# Nanobody design against nucleoside diphosphate kinase

The target was nucleoside diphosphate kinase from Desulforapulum autotrophicum.

Target sequence: MERTLSIIKPDGVKKNLIGEVVKRFQDQGIHIAALKMMQLTQKQAQGFYAVHRERPFFNSLTEFMTSGPIVVMVLEGDDVIAKNRKLMGATNFKEAEEGTIRRDFATDIEKNVVHGSDAPETAAFEIGYFFNDMEIVG

Starting nanobody, numbered sequentially along the chain: QVQLVETGGGLVQPGGSLKLSCAASGSPVTYYIMGWYRQAPGKQRELVATMAYSGSTTSEDSVKGRFTISRDNAKNTVYLQMNSLKPEDTAVYYCNAVSEESTLPDYWGQGTQVTVSS

The two are predicted to dock like this:
Amino acid sequence: MERTLSIIKPDGVKKNLIGEVVKRFQDQGIHIAALKMMQLTQKQAQGFYAVHRERPFFNSLTEFMTSGPIVVMVLEGDDVIAKNRKLMGATNFKEAEEGTIRRDFATDIEKNVVHGSDAPETAAFEIGYFFNDMEIVG
Amino acid sequence: QVQLVETGGGLVQPGGSLKLSCAASGSPVTYYIMGWYRQAPGKQRELVATMAYSGSTTSEDSVKGRFTISRDNAKNTVYLQMNSLKPEDTAVYYCNAVSEESTLPDYWGQGTQVTVSS
């Protein structure tokens, strides 16, 4: 069974979208195998995004991701990486398809409500970054 | 994950034009910052043009006014229109995709050869 890492970003939490996002996952038959709320430190956000350290967006992204609490989840299901990313919508919310989370709720390109792993390798790293095996209850 | 395949390279005379295609699969191109790079023999790979998430495009000074990056979302394909080609444009051209949602390095295609020669 495939797994992916989902994050409800600080703007999603501030907009009270935790329930909405979880509902959309469950409506699609996606199983939530782990879920917790946390506040990232700057070091934790920088470590998560370390491959982007030299990118122009790195500082604003890590500042944003530490600006408030987040909800991290392990999602589980057939083809769940692709399913999650389809539910999220395009990174530019103005181009996201109707009915996607970003089309419905995002108000800017960076503050775009949700994160989802884009590949099996990134999903493995990202899940291990936030959860030990005992925290993934299945 | 996204996989990228470039086509459209070839031999062209100075002053000529080519249109490169980068077909993407596995993920929509709208989820990435898309770019074209090139590598001439004996040189480092250099950025040629980018398309931001917004759809805004930027071309490097050496190709500004001559090369245009564009995107067709329905075909999941990014293009590089190259006009007024010069011998110094001879290089292997690579498609590139970057996402802040990826915790791995950039995604690259295999490259396509462009040769500008009389």

Every structure and binding effect described here was predicted by computation rather than measured.

## 1. p.Ser102Lys

With p.Ser102Lys, the predicted interaction with the target was strongly disfavoured. Ser102, in the binder's CDR3, had hydrogen-bonded through its backbone to target His52. The mutant could not be placed reliably, perhaps because the site had no room for a long, positively charged side chain. The starting design remained the template.

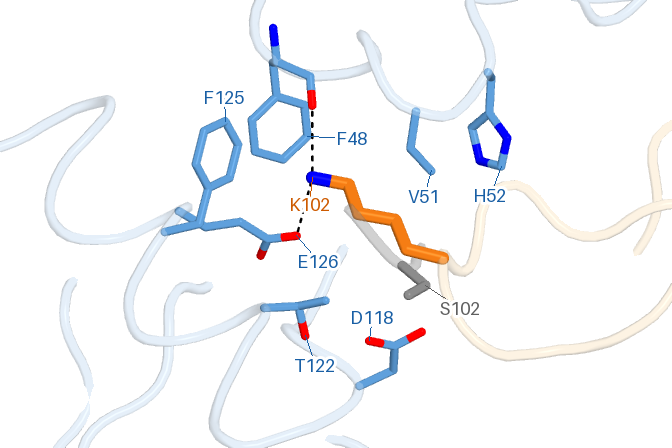
The p.Ser102Lys replacement, old side chain gray and new one orange, with target residues including His52, Asp118 and Glu126 in blue. Here and below, any dashes link polar atoms that lie close in one sampled model; some don't hold up in repeat predictions, and the text doesn't count them.

## 2. p.Ser99Gln, p.Thr103Trp and p.Tyr107Met

The predicted affinity of this CDR3 mutant was severely compromised. In the template, Ser99 made a backbone hydrogen bond to target His52, Thr103 lay against target Phe48 and Phe125 while hydrogen-bonding to Glu126, and Tyr107 bonded to target Asp118. No dependable pose emerged. Added bulk or lost hydroxyls could have been responsible, and none of the replacements was kept.

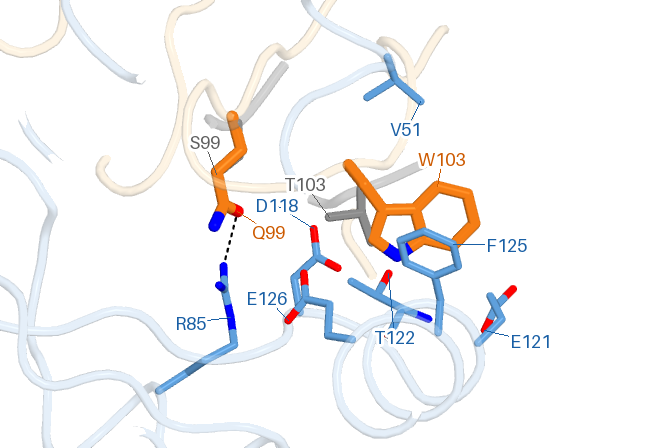
The p.Thr103Trp and p.Ser99Gln replacements, with target Arg85, Asp118, Phe125 and Glu126.

## 3. p.Thr30Ser and p.Tyr31Phe

Relative to the template, this CDR1 pair was predicted to be roughly neutral for binding. Serine, like threonine, only grazed target Ala90, Thr91 and Glu95. Phe31 kept the ring's packing on target Arg85, Gly89 and Ala90 but lost the hydrogen bonds involving Arg85 and Thr91, suggesting that the ring mattered more than the hydroxyl. The template was unchanged.

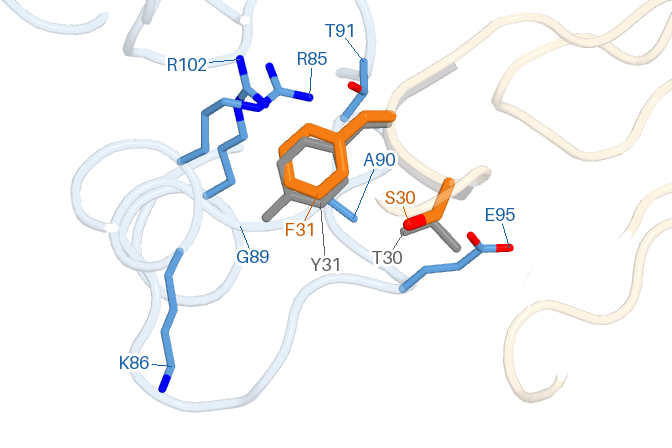
The p.Tyr31Phe and p.Thr30Ser replacements, with target Arg85, Gly89, Ala90 and Thr91.

## 4. p.Tyr53Arg

Given p.Tyr53Arg, expected binding was greatly diminished. Tyr53, in CDR2, had rested on target Thr91 and Ile109, with a backbone hydrogen bond to Asn92. The mutant's placement was uncertain, but a flexible, charged arginine was plausibly a poor substitute for a ring on this largely nonpolar patch. Tyrosine stayed.

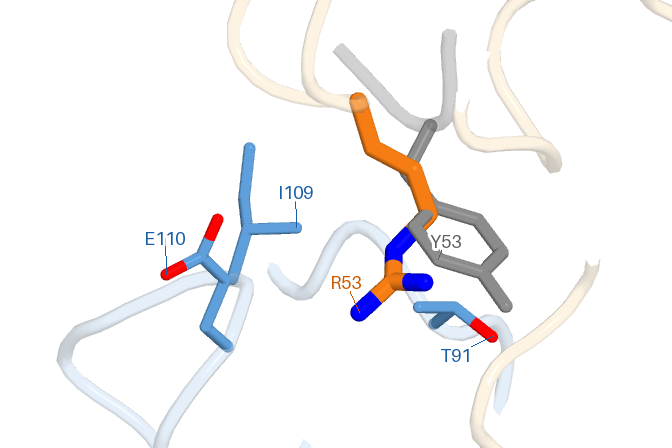
The p.Tyr53Arg replacement, with target Thr91, Ile109 and Glu110.

## 5. p.Glu101Tyr and p.Asp106Ser

Predicted affinity for this mutant declined from that of the template. Both replacements removed CDR3 carboxylates: Glu101 had formed salt bridges with target Arg85 and Arg102, and Asp106 with target Arg55. No trustworthy pose was obtained. Losing charge pairing was a likely cause, though the two positions could not be separated, and both acids were retained.

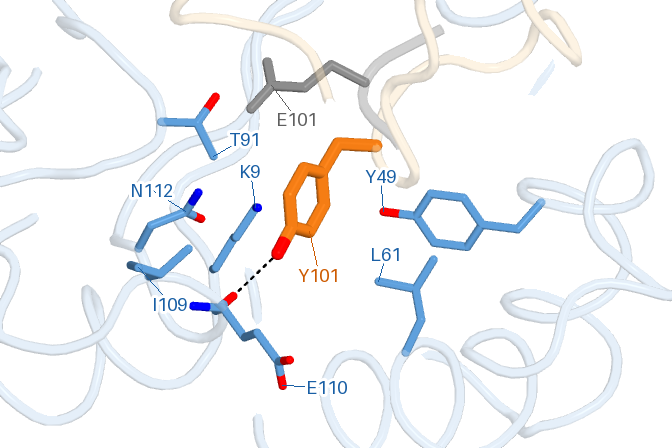
The p.Glu101Tyr replacement, with target Lys9, Tyr49, Leu61 and Asn112.

## 6. p.Tyr31Phe and p.Val98Tyr

Under these two replacements, the modelled interaction was favoured. Val98, in CDR3, had packed only on target Arg55, whereas Tyr98 also reached Phe57 and His52 and hydrogen-bonded to the latter. Phe31 preserved the old contacts except the bond to the backbone of target Arg85. Binder Tyr32 and Glu101 gained hydrogen bonds to target Asp118 and Asn112 respectively, while Ser99 lost its bond to His52.

Phe31 had been part of a neutral pair in mutant 3, which pointed to Tyr98 without isolating it. This mutant became the template.

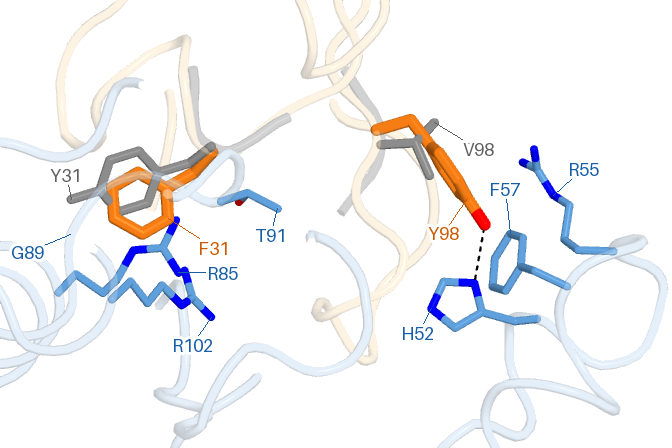
The p.Tyr31Phe and p.Val98Tyr replacements, with target His52, Arg55, Phe57 and Arg85.

## 7. p.Ser27Tyr, p.Tyr98Leu and p.Ser102Trp

This combination was predicted to be highly detrimental to binding. It removed Ser27 of CDR1, which bonded to target Arg85, the Tyr98 ring over target His52, Arg55 and Phe57, and Ser102, which bonded to target His52 and Asp118. The complex could not be modelled with confidence. Crowding by Trp102 would fit mutant 1, but any of the three might have contributed, and all were discarded.

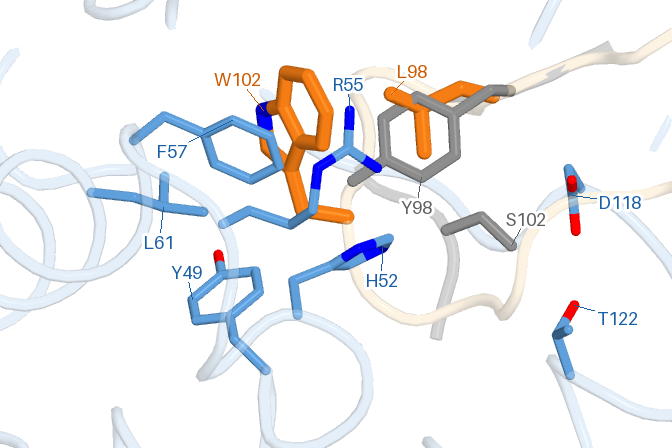
The p.Ser102Trp and p.Tyr98Leu replacements, with target His52, Arg55, Phe57 and Asp118.

## 8. p.Thr30Tyr, p.Tyr98Val and p.Pro105Tyr

Given these three replacements, expected binding was greatly improved. Tyr30 packed on target Ala90, which threonine had only brushed. Val98 retained target Arg55 and Phe57 but gave up His52. Tyr105, in CDR3, made only glancing contact with target Val51 and Glu121, little more than proline had.

Elsewhere, binder Ile33 reached target Phe57, and Tyr53 and Ser99 regained backbone bonds to target Asn92 and His52. Ser27, Phe31 and Glu100 of the binder each lost a contact. These modest shifts did not readily explain so large an effect. All three replacements entered the template.

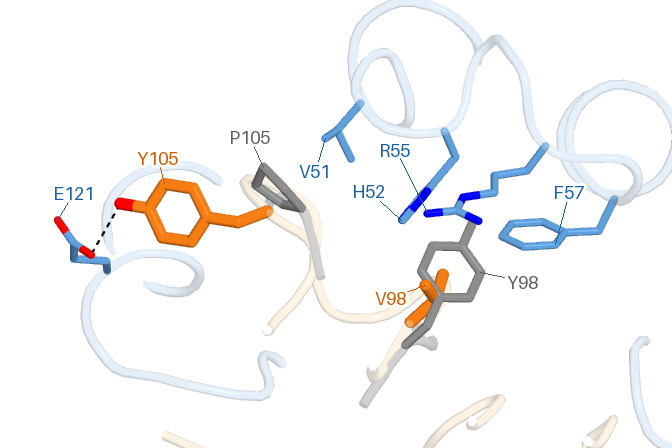
The p.Tyr98Val and p.Pro105Tyr replacements, with target Val51, Arg55, Phe57 and Glu121.

## 9. p.Glu100Ala and p.Asp106Glu

This CDR3 pair lowered predicted affinity relative to the template. Glu100 had formed a salt bridge with target Lys9 and packed on Leu61, but alanine was too short to engage either properly. Glu106 kept the bridge to target Arg55 and added contacts with His52. The truncation therefore seemed the likelier cause, though it was not tested alone. Neither replacement was adopted.

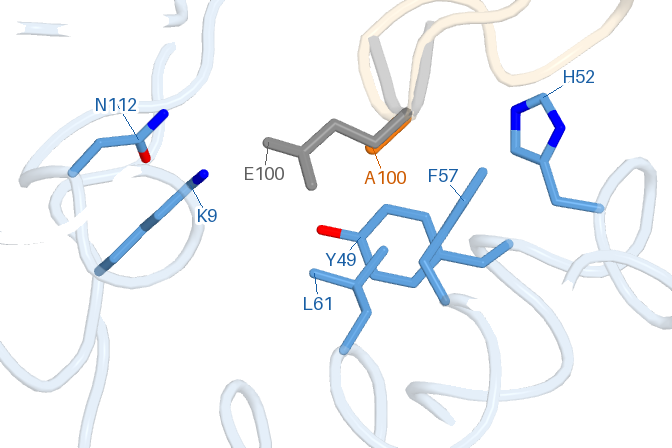
The p.Glu100Ala replacement, with target Lys9, His52, Phe57 and Leu61.

## 10. p.Ser102Asn, p.Leu104Gln and p.Tyr107Phe

In this mutant, the predicted interaction was heavily disfavoured. Asn102 kept the bonds to target His52 and Asp118 and additionally pressed against Asp118. Gln104 still met target Thr122 and Phe125 but lost Glu121, putting a polar amide where leucine had packed. Phe107, lacking a hydroxyl, lost its bond to Asp118 and most of its contact there. Each of these CDR3 changes could have carried a cost, and the template stood.

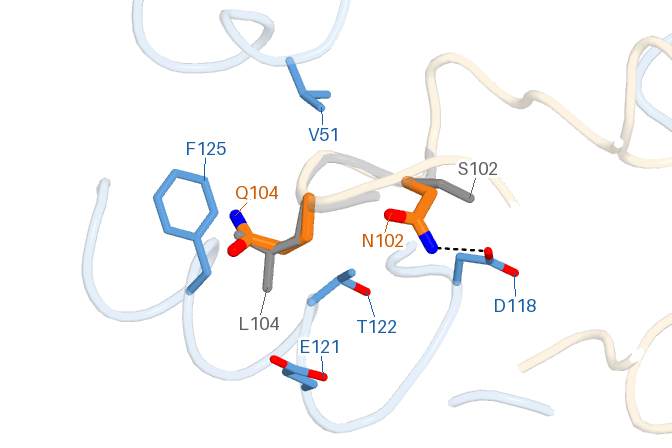
The p.Ser102Asn and p.Leu104Gln replacements, with target Asp118, Glu121, Thr122 and Phe125.

## 11. p.Ser102Asp, p.Thr103Pro and p.Leu104Tyr

Computed affinity for this mutant was badly compromised. Asp102 lost serine's bond to target Asp118 and placed a negative charge near both Asp118 and Glu126. Pro103 preserved the packing but not the bond to target Glu126, while Tyr104 touched the same residues as leucine. Binder Glu101 also exchanged its salt bridge with target Arg85 for one with Lys9. Charge repulsion was a plausible contributor, and nothing was carried forward.

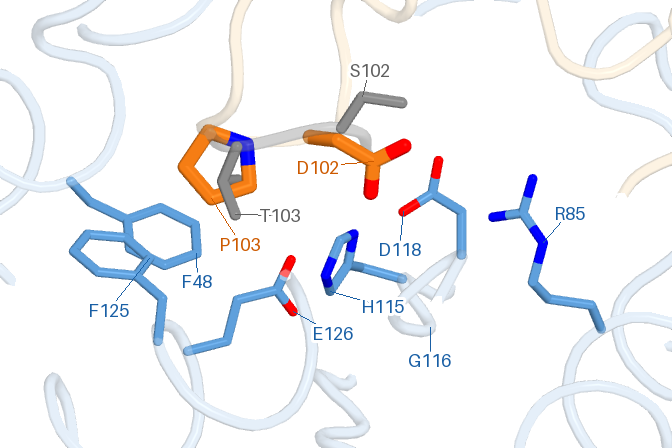
The p.Thr103Pro and p.Ser102Asp replacements, with target Phe48, Asp118, Phe125 and Glu126.

## 12. p.Tyr30Leu and p.Ser99Asp

Against the template, this pair was predicted to be very detrimental to binding. Leu30 still packed on target Ala90. Asp99 kept the backbone bond to target His52 and formed a salt bridge with Arg85, but sat close to the like-charged Asp118. Binder Glu101 lost its own bridge to Arg85, and Tyr32 its bond to Asp118. The new acid may have disturbed this polar network, although losing the Tyr30 ring could also have mattered. Both replacements were dropped.

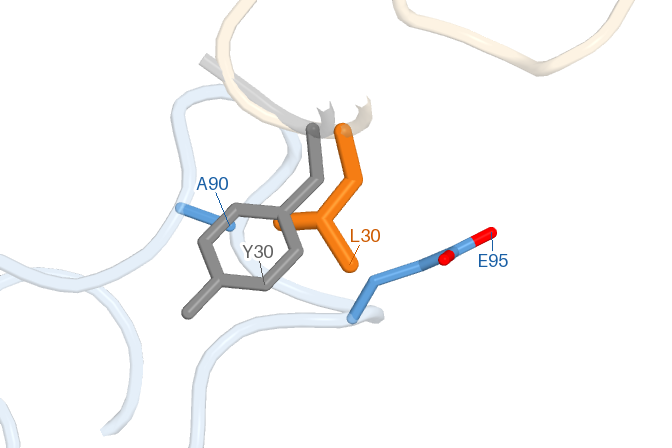
The p.Tyr30Leu replacement, with target Ala90 and Glu95.

## 13. p.Ser99Gly

Given p.Ser99Gly, expected binding was essentially unaltered. The bond to target His52 came from the backbone and survived, so the serine side chain appeared dispensable. Binder Glu100 gained bonds to target His52 and Asn112 but left Leu61, and Val98 lost contact with target Phe57. The template kept serine.

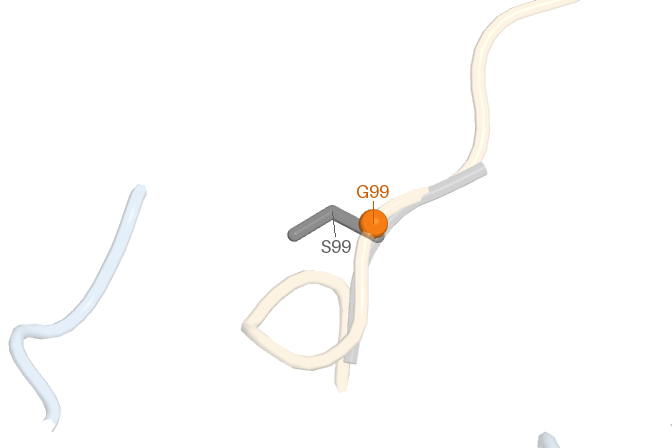
The p.Ser99Gly replacement, with no target residue near enough to be drawn.

## 14. p.Ser102Thr

Predicted affinity with p.Ser102Thr showed no real departure from the template. Threonine held the backbone bond to target His52 but lost the bond to Asp118, while binder residues 100, 101 and 103 picked up contacts. Together with the other variants at position 102, this suggested that being small and uncharged mattered more than bonding to Asp118. Serine was retained.

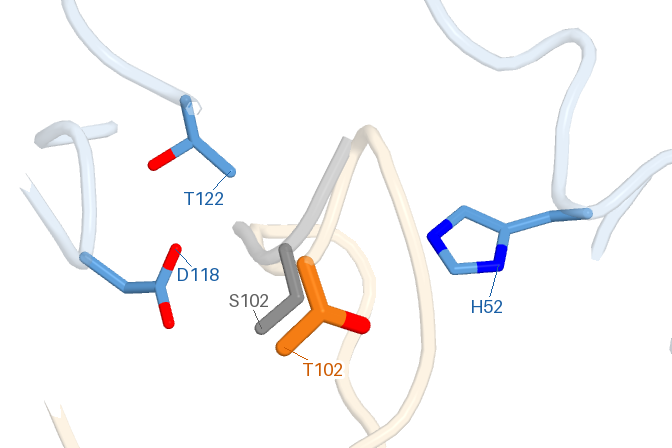
The p.Ser102Thr replacement, with target His52, Asp118 and Thr122.

## 15. p.Val98Tyr

Under p.Val98Tyr, the predicted interaction was favoured. Tyrosine packed on target Arg55 and Phe57, as valine had, and binder Glu100 gained a backbone bond to target His52. The ring probably covered the arginine and phenylalanine more fully than a short aliphatic side chain could. This mutant became the template.

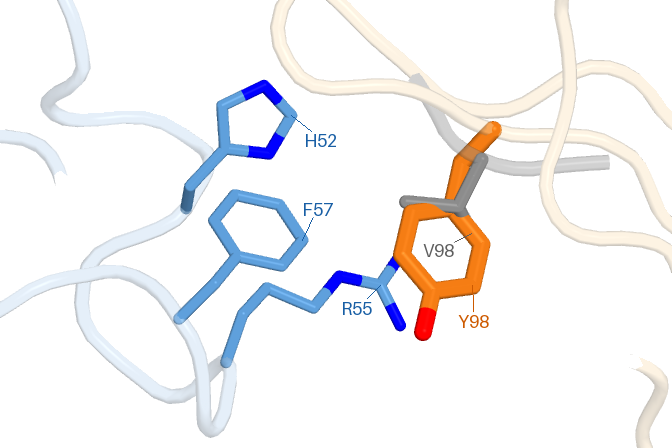
The p.Val98Tyr replacement, with target His52, Arg55 and Phe57.

## Final design

Mutant 15 was the best design overall, with a confidently modelled interface and far better predicted binding than the start. It carried p.Thr30Tyr, p.Tyr31Phe, p.Val98Tyr and p.Pro105Tyr. It differed from mutant 6 only by Tyr30 and Tyr105, so that pair was beneficial, though their separate shares were unknown.

Final sequence: QVQLVETGGGLVQPGGSLKLSCAASGSPVYFYIMGWYRQAPGKQRELVATMAYSGSTTSEDSVKGRFTISRDNAKNTVYLQMNSLKPEDTAVYYCNAYSEESTLYDYWGQGTQVTVSS

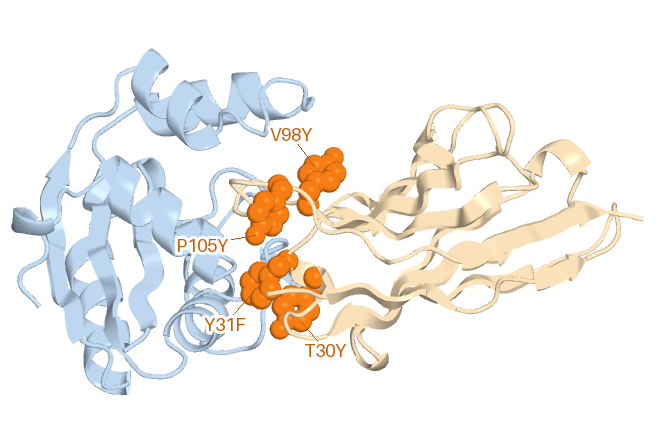
The whole final complex, target pale blue and binder pale orange, with side chains that differ from the start as orange spheres.

## What the predictions favoured

CDR3 carried most of the interface. The predictions favoured acids at binder positions 101 and 106, facing target Arg85, Arg102 and Arg55, and Glu100 beside target Phe57 and Leu61. Thr103 and Leu104 covered the helical surface around target Phe125, while Tyr107 and CDR1 Tyr32 bonded to target Asp118. Much of this support came from contacts and combined replacements.

The clearest preferences were for tyrosine at position 98, against target Arg55 and Phe57, and at position 53, against target Thr91 and Ile109. Rings at positions 30 and 31 suited the target surface around Gly89 and Ala90, and the best designs also had Tyr105, despite its marginal contact.

Positions 99 and 102 held target His52 through their backbones and did best with small, uncharged residues: serine or glycine at 99, serine or threonine at 102. The predictions argued against bulk or charge at these two sites, especially acids near target Asp118 and Glu126, against arginine at 53, and against stripping CDR3 of its existing carboxylates.